# Editing a nanobody against a Methanosarcinaceae DUF2283 domain-containing protein

Target, the DUF2283 domain-containing protein: MVQKVISRKGDTSDYDMENDSFFAYSSKMKYKSSIDINGIILDVAEDNSIMGVEILDVSNRLGVSKFDMKNYKSLEMTVDISENVIEVEITFGILKRNRPIPHVVAATALNSMHLPEGSGSLAVVA

Starting nanobody (numbered sequentially, not by an antibody scheme): QLQLVESGGGLVQPGGSLRLSCEASGFISRRINIYWYRQAPGKQRELVAFILALGNTEYADSVKGRFTISRDNAKNTVYLQMNSLRPEDTAIYYCAKYGSLGGQQIVYWGKGTPVTVSS

A model of the two together, with the target as the first chain:
Amino acid sequence: MVQKVISRKGDTSDYDMENDSFFAYSSKMKYKSSIDINGIILDVAEDNSIMGVEILDVSNRLGVSKFDMKNYKSLEMTVDISENVIEVEITFGILKRNRPIPHVVAATALNSMHLPEGSGSLAVVA
Amino acid sequence: QLQLVESGGGLVQPGGSLRLSCEASGFISRRINIYWYRQAPGKQRELVAFILALGNTEYADSVKGRFTISRDNAKNTVYLQMNSLRPEDTAIYYCAKYGSLGGQQIVYWGKGTPVTVSS
């Protein structure tokens, strides 16, 4: 089994305070499909790399207020795909007084659609 | 099996240096996000530093400029270089990885490596 790591810089992000949803993506990639992992929606490009993410109910998932989410400064997502499992970890940089605190969302789902094994990353700076 | 193993702790004089290692095994990715925490007796575990898969690092204000986190891609190992150590850095140091089990977010912890800074 060959593990391939594909790292990508996203060029678009936004927090929708009204709907409490967050998205980030690379607009230079060609969209192929999406995977819903329990409210974390991954956008897959035609080359099978991860090109985007949407996170529903994001403030509650992170355990922060919606106002804290408006202070979002960065996101880094990693996705690991094995034969049976897809694992996602997303770390938000949120500006807080005095100390950086990691704000992490992690989720796991079955690889029921048989996506190719590998790893990918997406990073965005707001 | 999913494991994080810390090493490199010990007894050191104020002003001294130690390098801690966190070796990860059983994870799918060759580069994972690693968070260093420490816990002094009678205190809550606190974040010290972290390194993300793409290489971004962050440090607690109390260690910034003295501690440096880095990764050896070939060994699945993350290092915490601790310089200019102070008595208040005395703690058990843990590395951590976030994950999910049964729909719940969890944290994989190592067993910890003790660091004592005293004369």
């Amino acid at each position: 089994m060959v593990q391939k790591v594909i790292s990508r810089k996203g060029d678009t992000s936004d927090y929708d305070m009204e709907n409490d949803s967050f998205f980030a993506y690379s607009s230079k990639m060609k969209y192929k499909s999406s995977i819903d992992i329990n409210g974390i929606i991954l956008d897959v490009a035609e080359d099978n790399s991860i090109m985007g993410v949407e996170i529903l109910d994001v403030s509650n998932r992170l355990g922060v207020s919606k106002f804290d989410m408006k202070n979002y400064k960065s996101l880094e997502m990693t996705v690991d795909i094995s034969e049976n499992v897809i694992e996602v970890e997303i770390t938000f940089g949120i500006l807080k007084r005095n100390r950086p605190i990691p704000h992490v969302v992690a989720a796991t789902a079955l690889n029921s659609m048989h996506l190719p094994e590998g790893s990918g990353s997406l990073a965005v700076v707001a | 099996q999913l494991q994080l193993v810390e090493s490199g702790g010990g007894l050191v004089q104020p002003g001294g240096s130690l390098r801690l290692s966190c070796e990860a095994s059983g994870f799918i990715s060759r580069r994972i996000n690693i968070y260093w925490y420490r816990q002094a007796p009678g205190k809550q575990r606190e974040l010290v530093a972290f390194i993300l898969a793409l290489g971004n690092t962050e440090y607690a204000d109390s260690v910034k400029g003295r501690f440096t986190i880095s990764r050896d891609n070939a060994k699945n190992t993350v290092y915490l270089q601790m310089n200019s150590l102070r008595p208040e850095d005395t703690a058990i140091y843990y590395c951590a990885k976030y994950g999910s089990l049964g729909g719940q977010q969890i944290v994989y912890w190592g067993k910890g490596t003790p660091v004592t800074v005293s004369s």

None of these binders was made or assayed, so every structure and binding effect is a prediction.

## 1. p.Tyr35Trp and p.Val107Ile

This pair was predicted to impair binding relative to the starting design, which remained the template for further edits. In CDR1, Tyr35 had hydrogen-bonded to target Glu89 and Thr91 and rested against Pro102 and Val104, while binder Val107 had no consistent contact. Tryptophan lacks tyrosine's hydroxyl, but the variant could not be placed reliably, leaving the cause open.

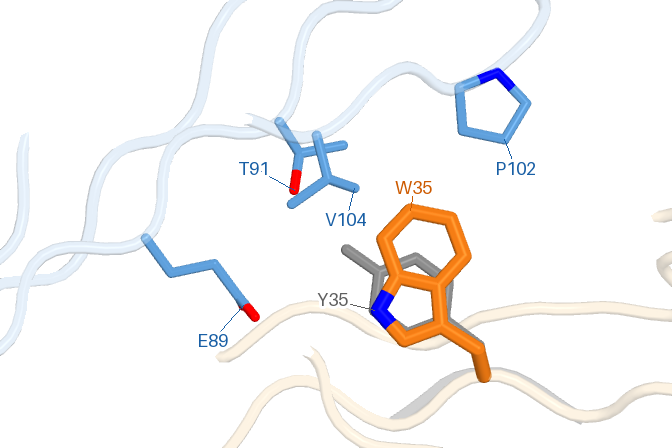
The p.Tyr35Trp edit, old side chain gray and new orange, with target Glu89, Thr91, Pro102 and Val104 in blue. These views use one predicted model apiece and draw its polar contacts as dashes; the discussion ignores those that don't recur across predictions.

## 2. p.Ser29Asn and p.Tyr98Ile

Computed binding went down with these edits. Binder Ser29 had only grazed target Asp80 and Ser119, whereas Tyr98 in CDR3 had leaned on target Val104. Losing the aromatic ring may have mattered, though the variant's position was uncertain and neither edit was isolated.

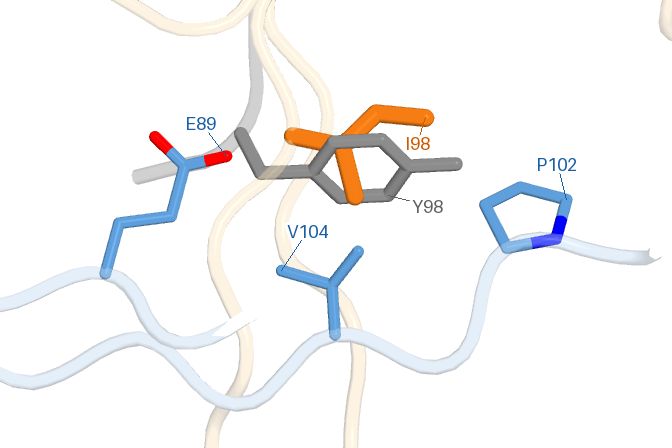
The p.Tyr98Ile edit, overlaid on the template's pose, near target Glu89, Pro102 and Val104.

## 3. p.Ile32Pro and p.Gln105Leu

Together these were predicted to improve binding greatly, and both entered the template. In CDR3, Gln105 had hydrogen-bonded to the backbone of target Val104 and Ala106; leucine instead packed against these nonpolar strand residues. Binder position 32 made no steady contact before or after, although proline may have stiffened CDR1.

Elsewhere, binder Ile28, Arg30 and Tyr98 gained contacts with target Glu87, Gln3 and Pro102, respectively. Neither edit could be credited alone.

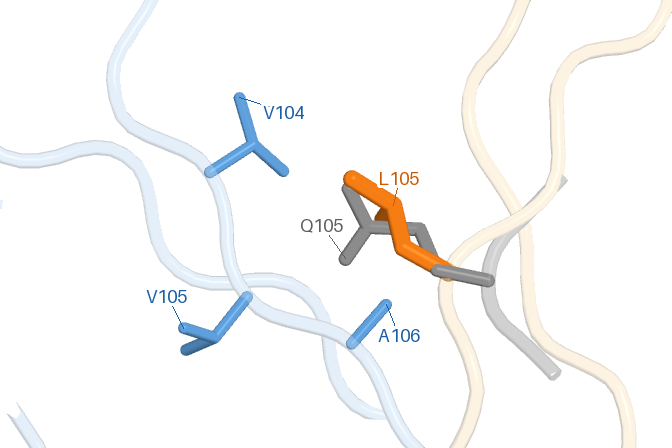
The p.Gln105Leu edit beside target Val104, Val105 and Ala106.

## 4. p.Ser29Asn and p.Gly102Gln

This variant badly underperformed the new template in silico. Asn29 kept the hydrogen bond and packing that Ser29 now made with target Asp80. In CDR3, however, Gln102 lost glycine's backbone-to-backbone hydrogen bond with target Thr108, and binder Ser100 lost its bonds to that residue too. Glycine may permit a loop shape that other residues disfavor. Binder Arg30 also left target Gln3, while binder Ala60 reached target Pro100.

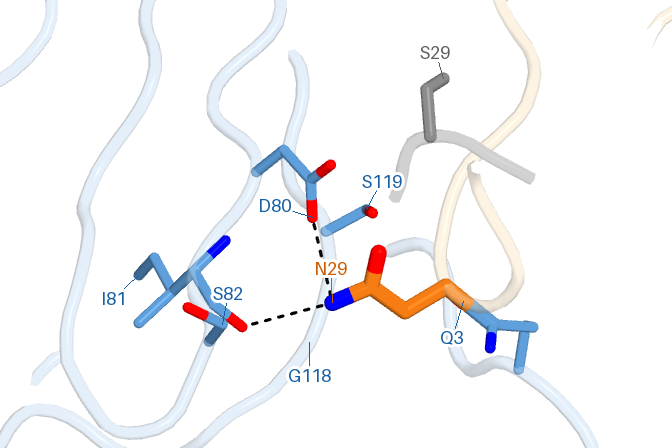
The p.Ser29Asn edit, with the old binder overlaid on the new pose, near target Asp80, Ser82 and Ser119.

## 5. p.Arg31Lys and p.Leu54Ile

These edits were predicted to be very damaging. Binder Arg31 had lain against target Val5. Leu54 in CDR2 had contacted target Ser7, Glu76 and Ser121, its backbone hydrogen-bonding to Glu76. Both swaps preserve chemical class but alter shape, which might matter here; no dependable pose emerged to check this.

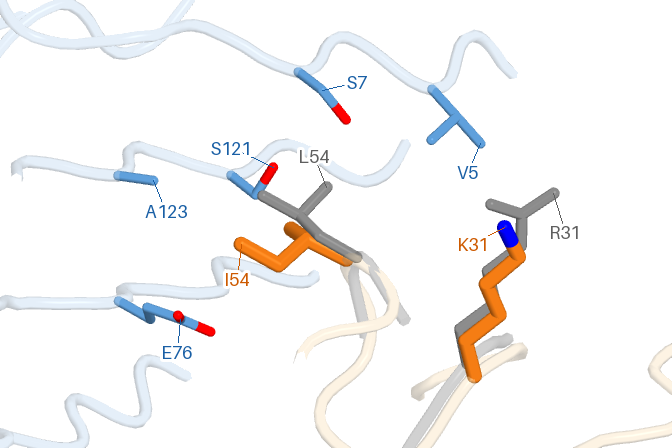
The p.Leu54Ile and p.Arg31Lys edits with target Val5, Ser7, Glu76 and Ser121.

## 6. p.Leu105Tyr

Computed binding fell sharply. Leu105 had sat against target Val104 and Ala106, and the tyrosine variant found no convincing placement. Its ring was plausibly too bulky for the site.

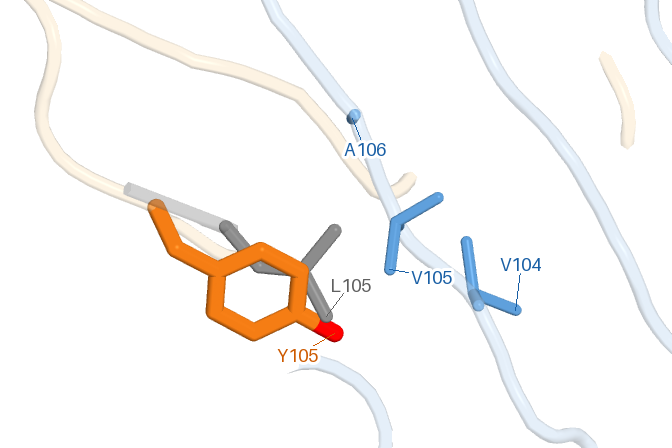
The p.Leu105Tyr edit beside target Val104, Val105 and Ala106.

## 7. p.Leu101Ile

This edit was predicted to be advantageous and was carried forward. Neither side chain touched the target consistently, so contacts did not explain the gain. Beta-branched isoleucine might have favored a useful CDR3 conformation.

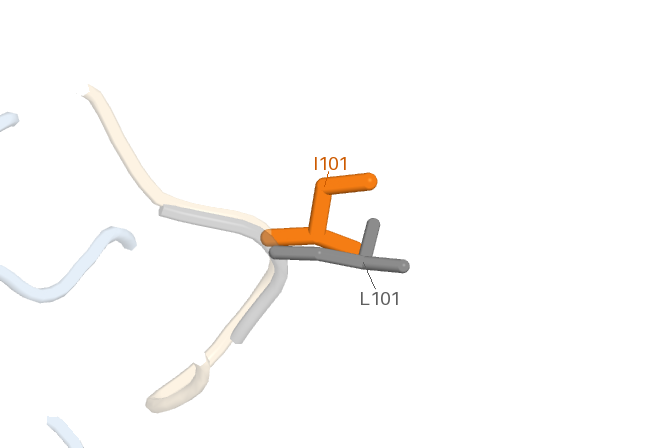
The p.Leu101Ile edit, with no target residue near enough to draw.

## 8. p.Tyr35Trp

On its own, this edit was predicted to impair binding severely. In the template, Tyr35 hydrogen-bonded to target Thr91 and touched Pro102. Tryptophan covered target Thr91, Pro102 and Val104 but made no hydrogen bond. In this background, the extra packing apparently did not repay that loss.

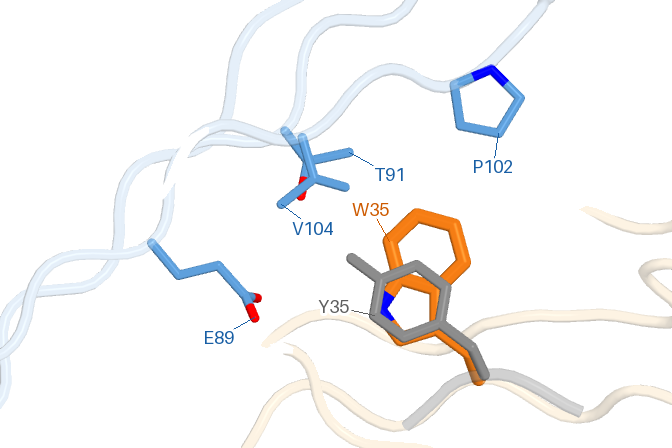
The p.Tyr35Trp edit among target Glu89, Thr91, Pro102 and Val104.

## 9. p.Phe50Ile

The isoleucine variant underperformed in silico by a wide margin. Phe50 in CDR2 had pressed against target Thr91 and Pro102. A shorter, branched side chain may not span that patch, though the modelled complex was too uncertain to tell.

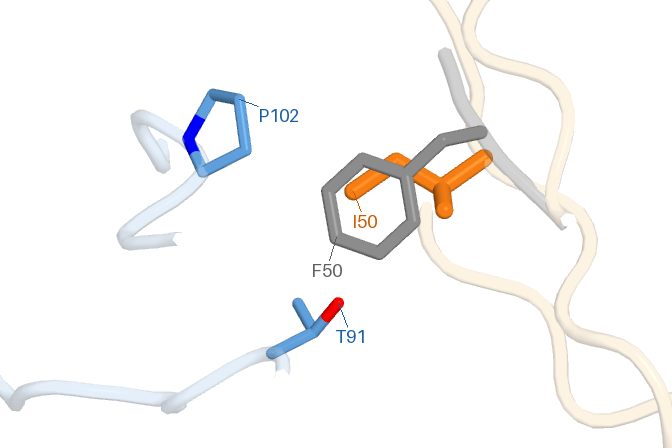
The p.Phe50Ile edit facing target Thr91 and Pro102.

## 10. p.Phe50Tyr

Tyrosine was predicted to be tolerated, with no clear gain, so the template kept phenylalanine. Tyr50 still met target Thr91 but no longer Pro102. Alongside the isoleucine result, this suggested that the aromatic ring was the important feature.

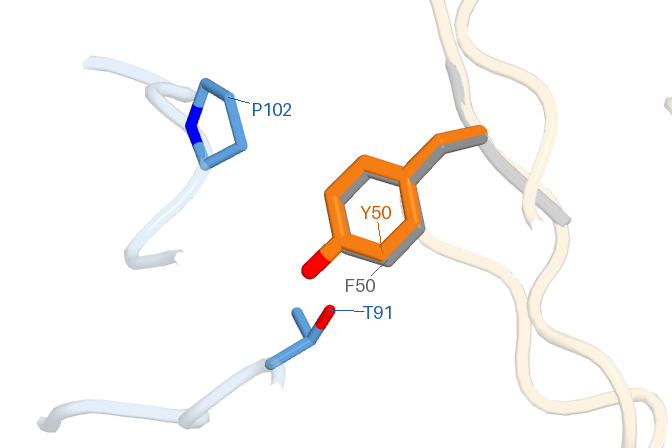
The p.Phe50Tyr edit facing target Thr91 and Pro102.

## 11. p.Arg30Lys and p.Leu105Gln

Computed binding went down for this pair. Lys30 packed against target Gln3, where arginine had skimmed Lys4 and Asp80. Leu105 was only lightly engaged in this template; glutamine restored the hydrogen bonds to the backbone of target Val104 and Ala106 and contacted Val105 and Ala106.

Meanwhile, binder Ser100 lost its packing with target Ala106 and its bonds to the backbone of Ala107 and Thr108. The local gains seemed to cost more elsewhere in the loop.

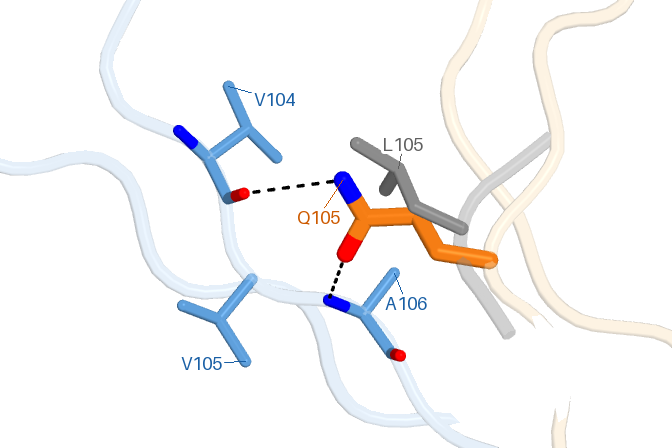
The p.Leu105Gln edit beside target Val104, Val105 and Ala106.

## 12. p.Arg30Lys

Alone, this edit left predicted binding essentially unchanged and was not kept. It preserved the positive charge and traded glancing contacts with target Lys4 and Asp80 for one with Gln3. That pointed to binder Gln105 as the likelier liability in variant 11.

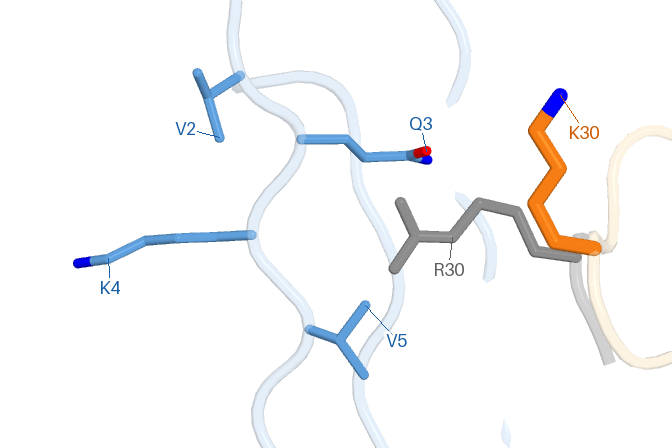
The p.Arg30Lys edit near target Val2, Gln3, Lys4 and Val5.

## 13. p.Leu105Phe

Phenylalanine was predicted to be highly damaging. It engaged target Val104 and Ala106 more than leucine had, and binder Tyr35 gained contact with Val104, yet binder Ser100 lost its hydrogen bonds to target Ala107 and Thr108. A bulky ring may have displaced CDR3, which would also fit variant 6.

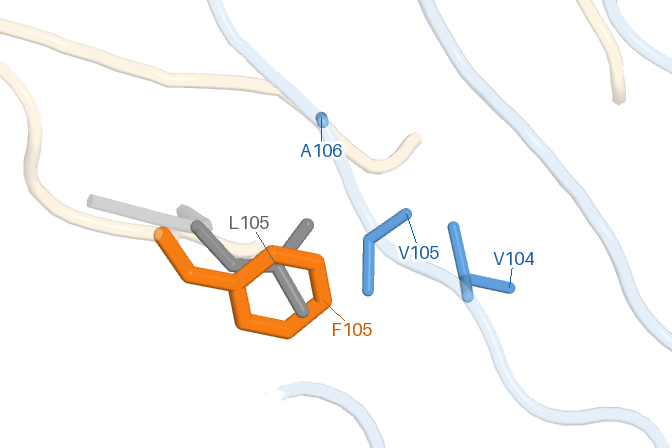
The p.Leu105Phe edit beside target Val104, Val105 and Ala106.

## 14. p.Arg30Lys and p.Tyr35Trp

This combination outperformed the template in silico and replaced it. Lys30 merely brushed target Gln3, and Trp35 again exchanged the hydrogen bond to target Thr91 for packing across Thr91, Pro102 and Val104. New this time was a salt bridge from binder framework residue Asp61 to target Arg99.

Separately, the lysine had been neutral and the tryptophan very harmful in prediction, so the gain belonged to the pair. A small shift in docking might have allowed the bridge, but the contacts did not reveal how the edits cooperated.

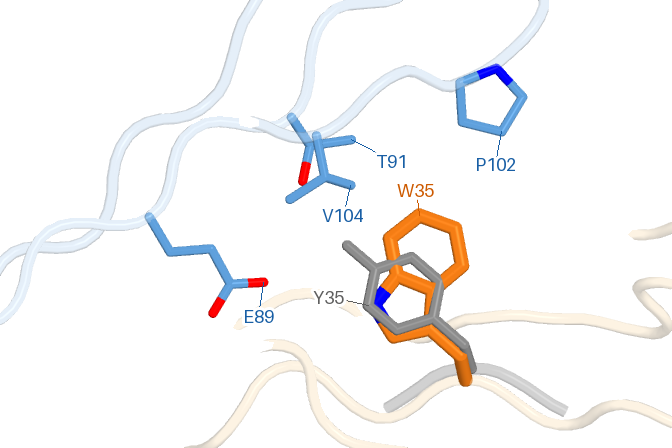
The p.Tyr35Trp edit with target Glu89, Thr91, Pro102 and Val104.

## 15. p.Gly102Leu and p.Leu105Gln

These edits were predicted to impair binding. Gln105 again bonded to the backbone of target Val104 and Ala106, but Leu102 lacked glycine's backbone bond to target Thr108, and binder Ser100 lost its bonds to target Ala107 and Thr108. The pattern echoed variants 4 and 11, so either edit could have contributed.

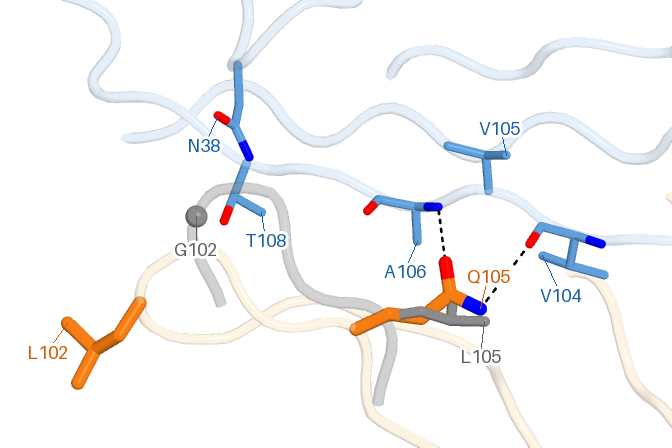
The p.Leu105Gln and p.Gly102Leu edits with target Asn38, Val104, Ala106 and Thr108.

## 16. p.Gly99Met and p.Gly103Asn

Computed binding dropped steeply. Binder Gly99 had been in faint contact with target Ala106, and the backbone of binder Gly103 had hydrogen-bonded to target Arg61, in a helix. Added side chains may have crowded or strained the loop, but there was no trustworthy pose to confirm it.

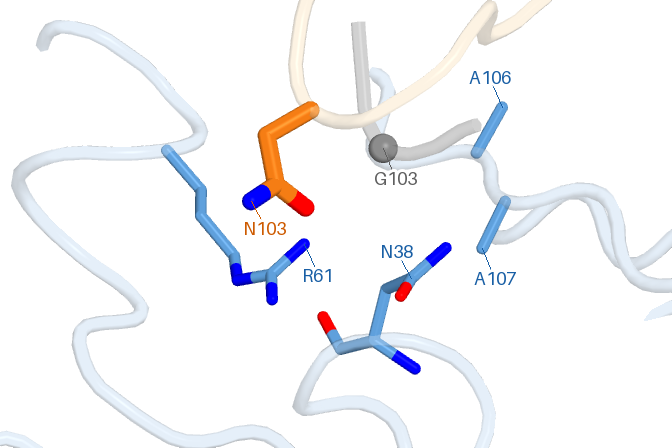
The p.Gly103Asn edit near target Asn38, Arg61, Ala106 and Ala107.

## The final design and what the target wants

Variant 14 was the best overall, far outperforming the start in silico with a confidently modelled interface. It carried p.Arg30Lys, p.Ile32Pro, p.Tyr35Trp, p.Leu101Ile and p.Gln105Leu.

Final sequence: QLQLVESGGGLVQPGGSLRLSCEASGFISKRPNIWWYRQAPGKQRELVAFILALGNTEYADSVKGRFTISRDNAKNTVYLQMNSLRPEDTAIYYCAKYGSIGGQLIVYWGKGTPVTVSS

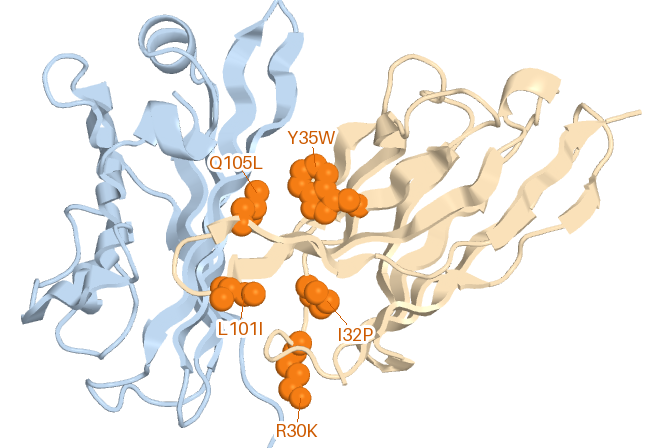
The final complex, target pale blue and binder pale orange, with side chains changed from the start as orange spheres.

The predictions favored a CDR3 anchored by hydrogen bonds: Ser100 to target Ala107 and Thr108, Gly102 to target Thr108, and Gly103 to target Arg61. They preferred isoleucine at binder position 101 and a medium-sized aliphatic leucine at 105, which arrived with Pro32, against target Val104 and Ala106.

Over target Thr91, Pro102 and Val104, they favored aromatics at binder positions 35, 50 and 98, with Trp35 helping only alongside Lys30. Polar contacts surrounded this patch, though none was probed alone: binder Ser29 with target Asp80, binder Asn33 and Lys97 with target Glu89, binder Asn56 and the CDR2 backbone with target Glu76, and binder Asp61 with target Arg99.

In the binder, the predictions argued against replacing the CDR3 glycines, removing the ring at position 50, or putting an aromatic or glutamine at 105. Every variant seen to lose hydrogen bonds from Ser100 underperformed in silico, whatever contacts it gained.